The target is a bacterial four helix bundle protein.

Target sequence: MAHLKLDELVVYRRSEELADHCWNLVWAWDSFARETVGRQLIRAADSIGANIAEGFGRASTADNQRFVRIARGSLYEVRHFLRRADARGLVGEREKKRLREITCELPRLLNGYLRSLKCASVVAEQGP

Starting minibinder: MSIVEYYASKGMLEELADFAEAQAREISAALREGGLSPEEDARLVRRSDYYAELHFEVQDKMEEEAQ

Predicted starting complex, target first:
């Protein structure tokens, strides 16, 4: 854990995958949808990975945990905007299945990452 | 009886999941904004974890009942 690179962190990689799926989804929309719900969805989706990365670069475990919690909130924003997009007929069945898989998995990955950080702070890390 | 079991008995698991998500979003926005006393921050952190765990438990219960 202490020497894991950011791009090896599963939760980060899955957040990037979700953001890319949201980008591809929004790209297919007309300009009104892209500029309204699309803009909000993309910002929320990109914020997940951005906050994981920000926390990962922090020296303090407590700071890291705080950013992960912010990332978790961004995930819930993504779920919200996807539901709004779906209600407006903007999400096809293939996209629904793929997005549902990731958005149901990612909360579990974020919580697991948070728990791993809590365990690390309780059990003092041995030096190199 | 847990809150999840109670809402399950009323056929209201989806409503409980929606509520937990909404609470988690609001708390995350407050944490992101900052400017909180240490006591307020700690309270929001605990509430954030509570609603995230609640959402997880509701989803597990929904999957269990779908079998």
């Amino acid at each position: 854990m202490a020497h894991l690179k950011l791009d090896e962190l599963v939760v980060y990689r899955r957040s990037e995958e979700l953001a890319d799926h949201c980008w591809n989804l929004v790209w297919a929309w007309d300009s009104f949808a892209r500029e309204t719900v699309g803009r909000q969805l993309i910002r929320a989706a990109d914020s997940i990975g951005a906050n994981i990365a920000e926390g990962f670069g922090r020296a303090s475990t407590a700071d890291n945990q705080r950013f992960v919690r912010i990332a978790r909130g961004s995930l819930y924003e993504v779920r919200h905007f996807l539901r709004r997009a779906d209600a407006r007929g903007l999400v096809g069945e293939r996209e629904k299945k793929r997005l549902r898989e990731i958005t149901c998995e990612l909360p579990r990955l974020l919580n697991g990452y948070l728990r791993s950080l809590k365990c690390a702070s309780v059990v003092a890390e041995q030096g190199p | 009886m847990s809150i999840v079991e109670y809402y399950a008995s009323k056929g209201m698991l989806e409503e409980l999941a929606d509520f937990a998500e909404a609470q988690a979003r609001e708390i995350s926005a407050a944490l992101r904004e900052g400017g909180l006393s240490p006591e307020e921050d700690a309270r929001l952190v605990r509430r954030s974890d509570y609603y995230a765990e609640l959402h997880f438990e509701v989803q597990d219960k929904m999957e269990e009942e779908a079998q």

Nothing here was measured: every structure and every effect on binding is a computed prediction.

## Mutant 1: A24V

A24V made the binder, by prediction, far more potent than the starting design. In the binder's second helix, A24 had rested against target Y76, and valine kept that contact while also reaching target R72. Its extra methyl groups probably filled spare room between those side chains. Elsewhere, binder H55 gained a hydrogen bond to target Y76 and binder F56 met target N111, while binder E63 lost its salt bridge to target R108. This mutant became the template, the design on which further substitutions were made.

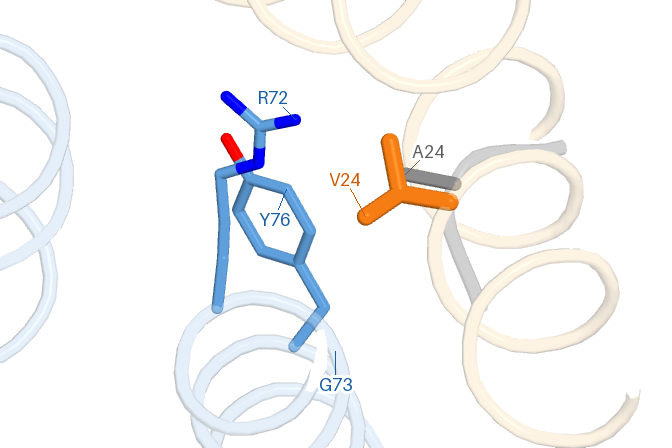
A24V with target R72, G73 and Y76, showing the old side chain in gray, the new one in orange and target residues in blue. In every panel, a dashed line is a polar contact in that particular model; the discussion ignores those that don't recur across predictions.

## Mutant 2: R32Y

For the R32Y mutant, predicted binding deteriorated. R32, in helix 2, had lain against target I70 and formed a salt bridge with target E77. Tyrosine preserved only the I70 contact, so losing the charge pair was the likely cost. The template kept R32.

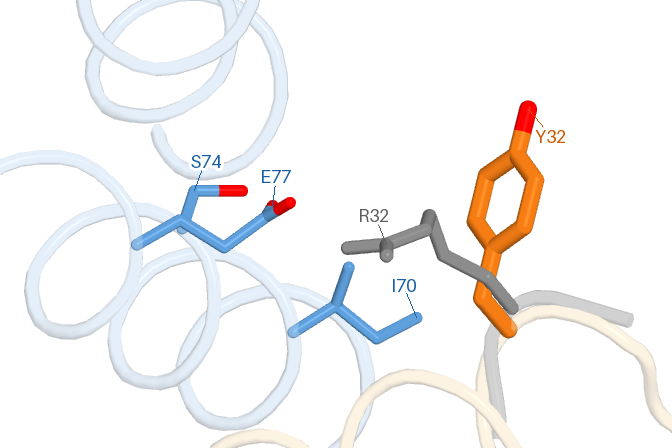
R32Y with target I70, S74 and E77.

## Mutant 3: Q59M

Given Q59M, the mutant was expected to roughly equal the template in binding. Q59, in helix 3, only grazed target R79 and C104, and methionine was similarly marginal against target C104 and R108. A more hydrophobic side chain apparently found little to grip there, and it was not kept.

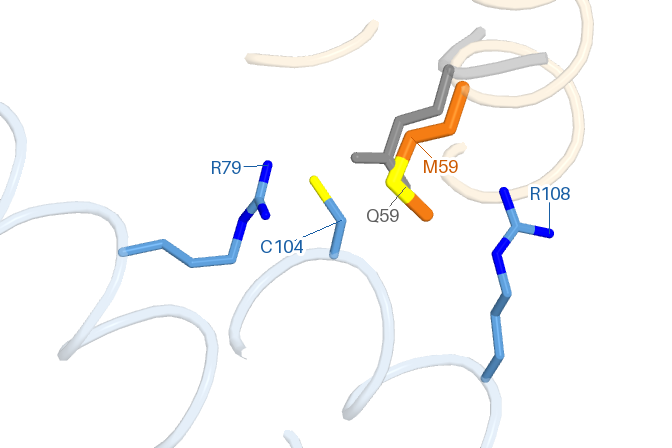
Q59M with target R79, C104 and R108.

## Mutant 4: E53W

My reading of the prediction was that E53W weakened binding. E53, in helix 3, had paired with target R115, whereas tryptophan found no lasting partner. The cost could have come from the missing salt bridge or from placing a large ring beside a polar patch; this mutant alone could not separate the two. E53 stayed.

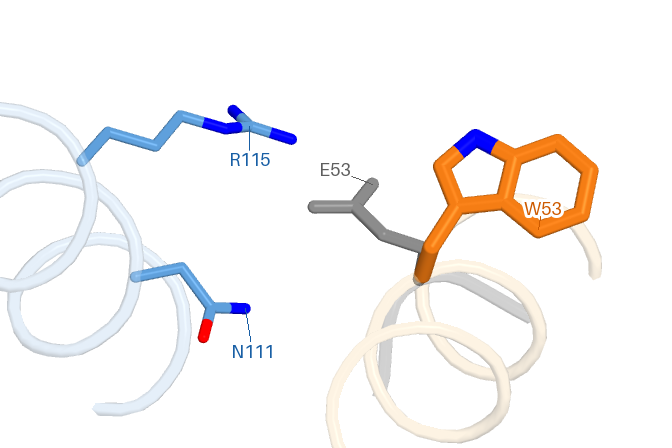
E53W with target N111 and R115.

## Mutant 5: V45S

The model said V45S strengthened the interface. Both valine and serine at this helix 3 position sat against target R69. Binder D49 regained a salt bridge to target K118 that had been present in the starting design, while binder L31 stopped packing against target R66. A small polar residue may have suited these charged surroundings better, although no new hydrogen bond from serine appeared. The template now carried A24V and V45S.

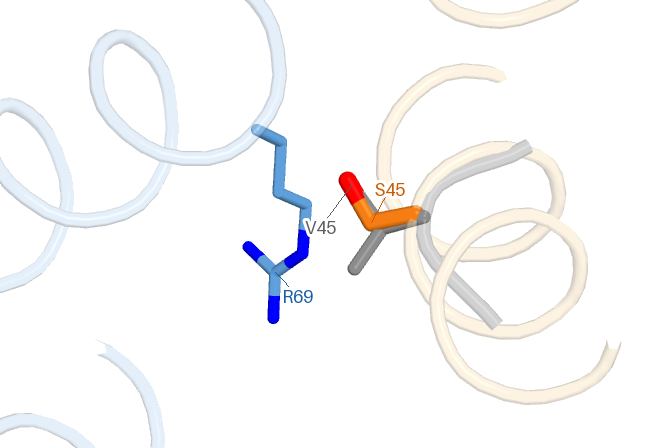
V45S with target R69.

## Mutant 6: R25F

R25F was predicted to leave the binder far less potent than the template. R25, in helix 2, had stretched across target Y76, E77 and H80, close to the like charge of target R83. Phenylalanine kept the packing and removed that repulsion, but its neighbors suffered: binder V24 lost target R72, and binder S28 and L31 lost their hydrogen bonds to target I70 and R66. New packing of binder R32 on target E77 and binder D49 on target R69 did not compensate. The rigid ring may have disturbed how the helix sat, and it was dropped.

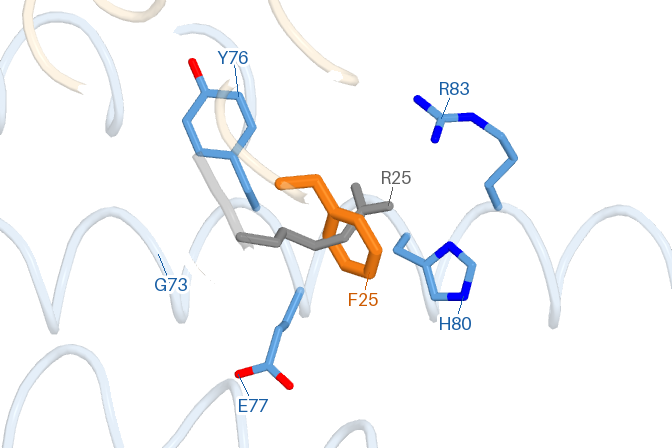
R25F with target G73, Y76, E77, H80 and R83.

## Mutant 7: S48Y

For the S48Y mutant, computed binding fell sharply. S48, in helix 3, had hydrogen bonded to target R72. With tyrosine, the binder could not be placed reliably, so there were no new contacts to interpret. The ring was plausibly too large for the space serine occupied, and the template kept S48.

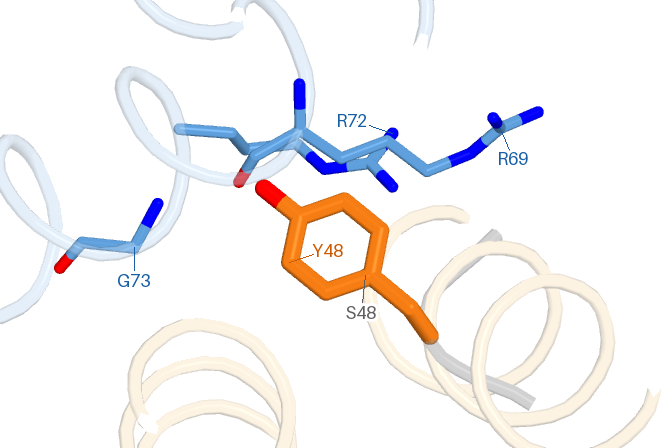
S48Y laid onto the template's pose, with target R69, R72 and G73.

## Mutant 8: Q59Y

With Q59Y, the mutant was expected to fall short of the template in binding. Glutamine's glancing contact with target R79 gave way to an equally faint one with target C104. These contacts did not explain the decline, and the substitution was discarded.

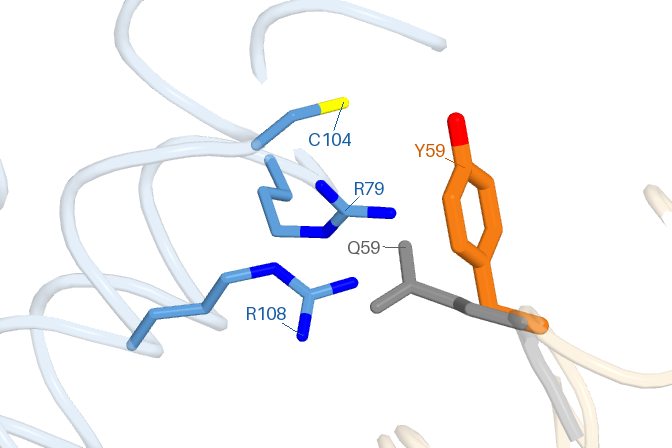
Q59Y with target R79, C104 and R108.

## Mutant 9: V24Y

Going by the prediction, V24Y greatly weakened binding. Tyrosine still touched target Y76 but lost target R72, and the binder shifted. Binder E21 gave up its packing on target Y76 and its salt bridges to target R79 and R83. In the new position, binder E53 met target N111 and binder F56 met target L75 and Y76. Position 24 seemed to have a size optimum, with alanine underfilling the space and tyrosine overfilling it. Valine stayed.

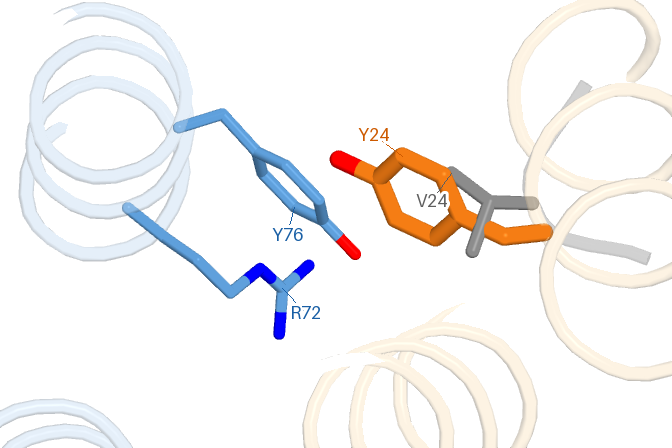
V24Y with target R72 and Y76, the old binder laid onto the mutant's pose.

## Mutant 10: D41N

According to the model, D41N left the interface about as strong as before. D41, in helix 3, had formed a salt bridge with target R66, which the neutral asparagine merely brushed. That pair apparently contributed little, as is common for salt bridges exposed to water. The template was unchanged.

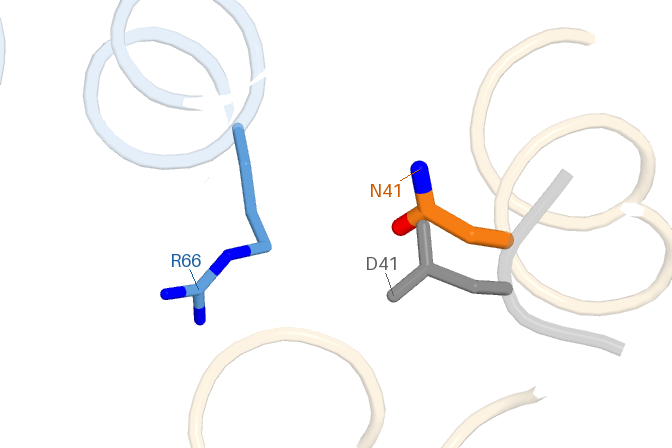
D41N with target R66.

## Mutant 11: D49Y

D49Y rendered the binder far less potent in the prediction. D49, in helix 3, had been salt bridged to target R69, R72 and K118 at once. Tyrosine removed the negative charge from this basic cluster and added bulk, and no dependable model of the complex emerged. It was not kept.

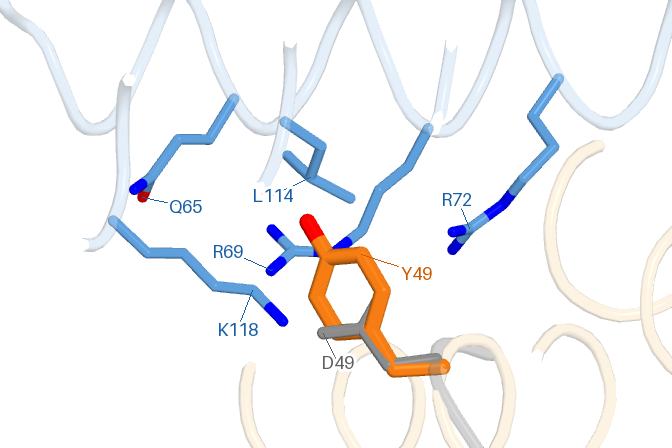
D49Y laid onto the template's pose, with target Q65, R69, R72, L114 and K118.

## Mutant 12: D49E

For the D49E mutant, predicted binding deteriorated severely. Glutamate preserved the charge, yet the binder's placement became uncertain. Charge alone therefore seemed insufficient: an extra methylene may have carried the carboxylate past the spot where target R69, R72 and K118 could share it. D49 remained.

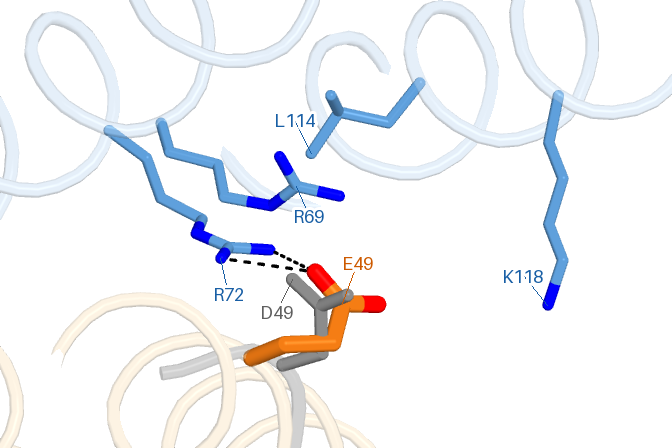
D49E with target R69, R72, L114 and K118.

## Mutant 13: D49P

Given D49P, binding was expected to fall far below the template's, and no trustworthy bound arrangement was found. Proline could not replace aspartate's salt bridges and, lacking a backbone NH, may also have distorted helix 3. With tyrosine and glutamate faring badly too, the simplest inference was a need for aspartate's charge and length together. The template stood.

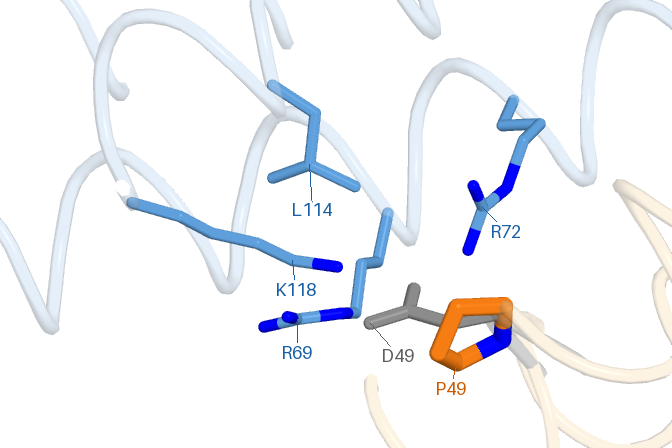
D49P laid onto the template's pose, with target R69, R72, L114 and K118.

## Mutant 14: R25D

I took the prediction to mean that R25D weakened binding drastically. The mutant had no reliable docked position. Aspartate was probably too short to cover target Y76, E77 and H80 as arginine had, and it may have been repelled by E77. Arginine stayed, its long, flexible, positive side chain having outperformed both a ring and an acid.

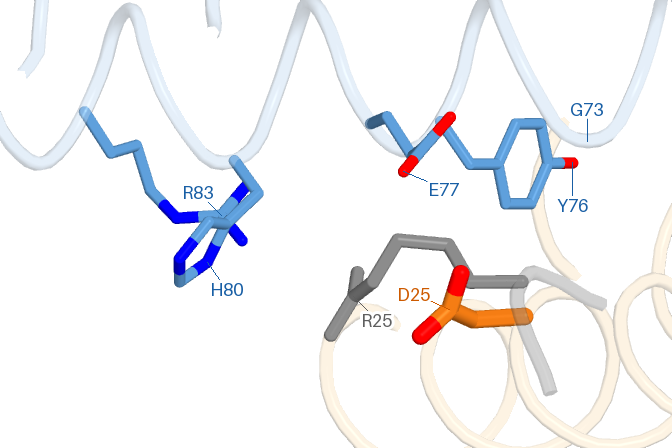
R25D with target G73, Y76, E77, H80 and R83.

## Mutant 15: E53D

The model said E53D left interface strength essentially intact. The shorter acid lost the salt bridge to target R115 and only skimmed target N111. That bridge thus looked dispensable, suggesting that E53W had suffered from its bulk or from removing negative charge near a basic surface. The template retained E53.

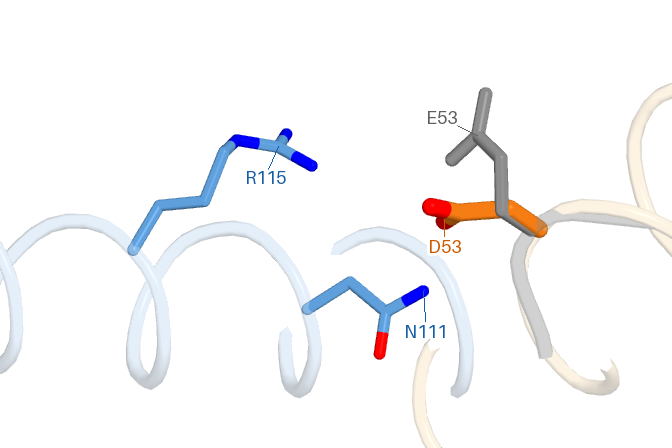
E53D with target N111 and R115.

## Mutant 16: Q59K

Q59K was predicted to make the binder less potent than the template. Where glutamine had hardly reached target R79, lysine placed a positive charge near it. Repulsion was the likely cause, consistent with neutral methionine being tolerated, though it could not account for tyrosine's result. Q59 stayed.

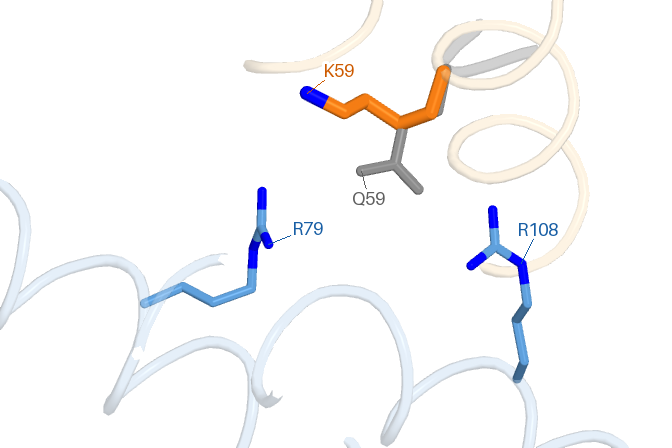
Q59K with target R79 and R108.

## Mutant 17: F56E

For the F56E mutant, predicted binding improved. F56, in helix 3, had leaned on target R108. Glutamate kept that packing and added a hydrogen bond to target N111 and a salt bridge to target R115, while the backbone of binder A52 also gained a hydrogen bond to N111. The acid probably suited this basic, polar patch because its methylenes could pack while its carboxylate found partners. The substitution was kept.

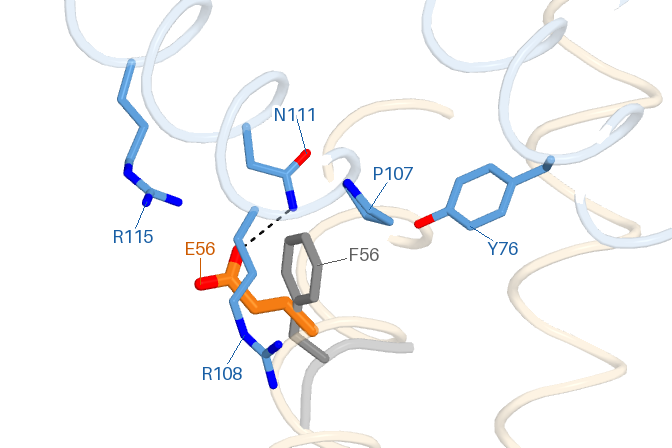
F56E with target Y76, P107, R108, N111 and R115.

## The final design and the target's preferences

The best design combined A24V, V45S and F56E and was predicted to bind far better than the start, with a confidently modelled interface.

Final sequence: MSIVEYYASKGMLEELADFAEAQVREISAALREGGLSPEEDARLSRRSDYYAELHEEVQDKMEEEAQ

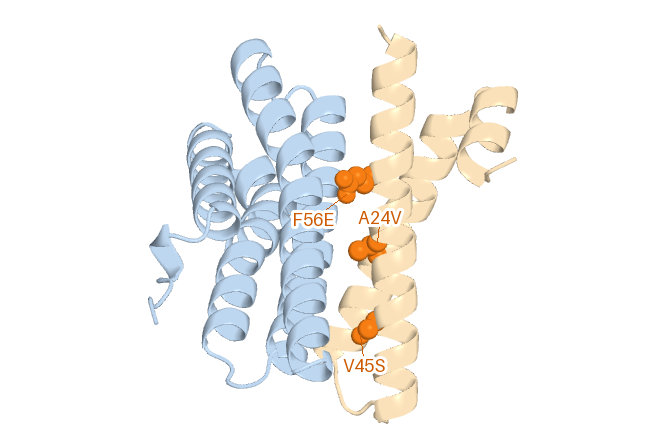
The final complex, with the target in pale blue, the binder in pale orange and side chains that differ from the start as orange spheres.

Against this arginine-rich helical surface, the predictions favored precisely placed acids on binder helix 3: aspartate at 49 for target R69, R72 and K118, and glutamate at 56 for target R108, N111 and R115. The salt bridges from binder positions 41 and 53 appeared less important. Small polar serines were preferred at 45 and 48, beside target R69 and R72.

On binder helix 2, they favored a modest hydrophobic residue, valine, at 24 against target R72 and Y76, and arginines at 25 and 32 around target E77. Binder E21, S28, L31 and H55 also made polar contacts in the final model, but were never varied.

The predictions argued against large aromatics at binder positions 24, 25, 32, 48, 53 and 59, an acid at 25, lysine at 59, and every replacement tried for D49, even glutamate.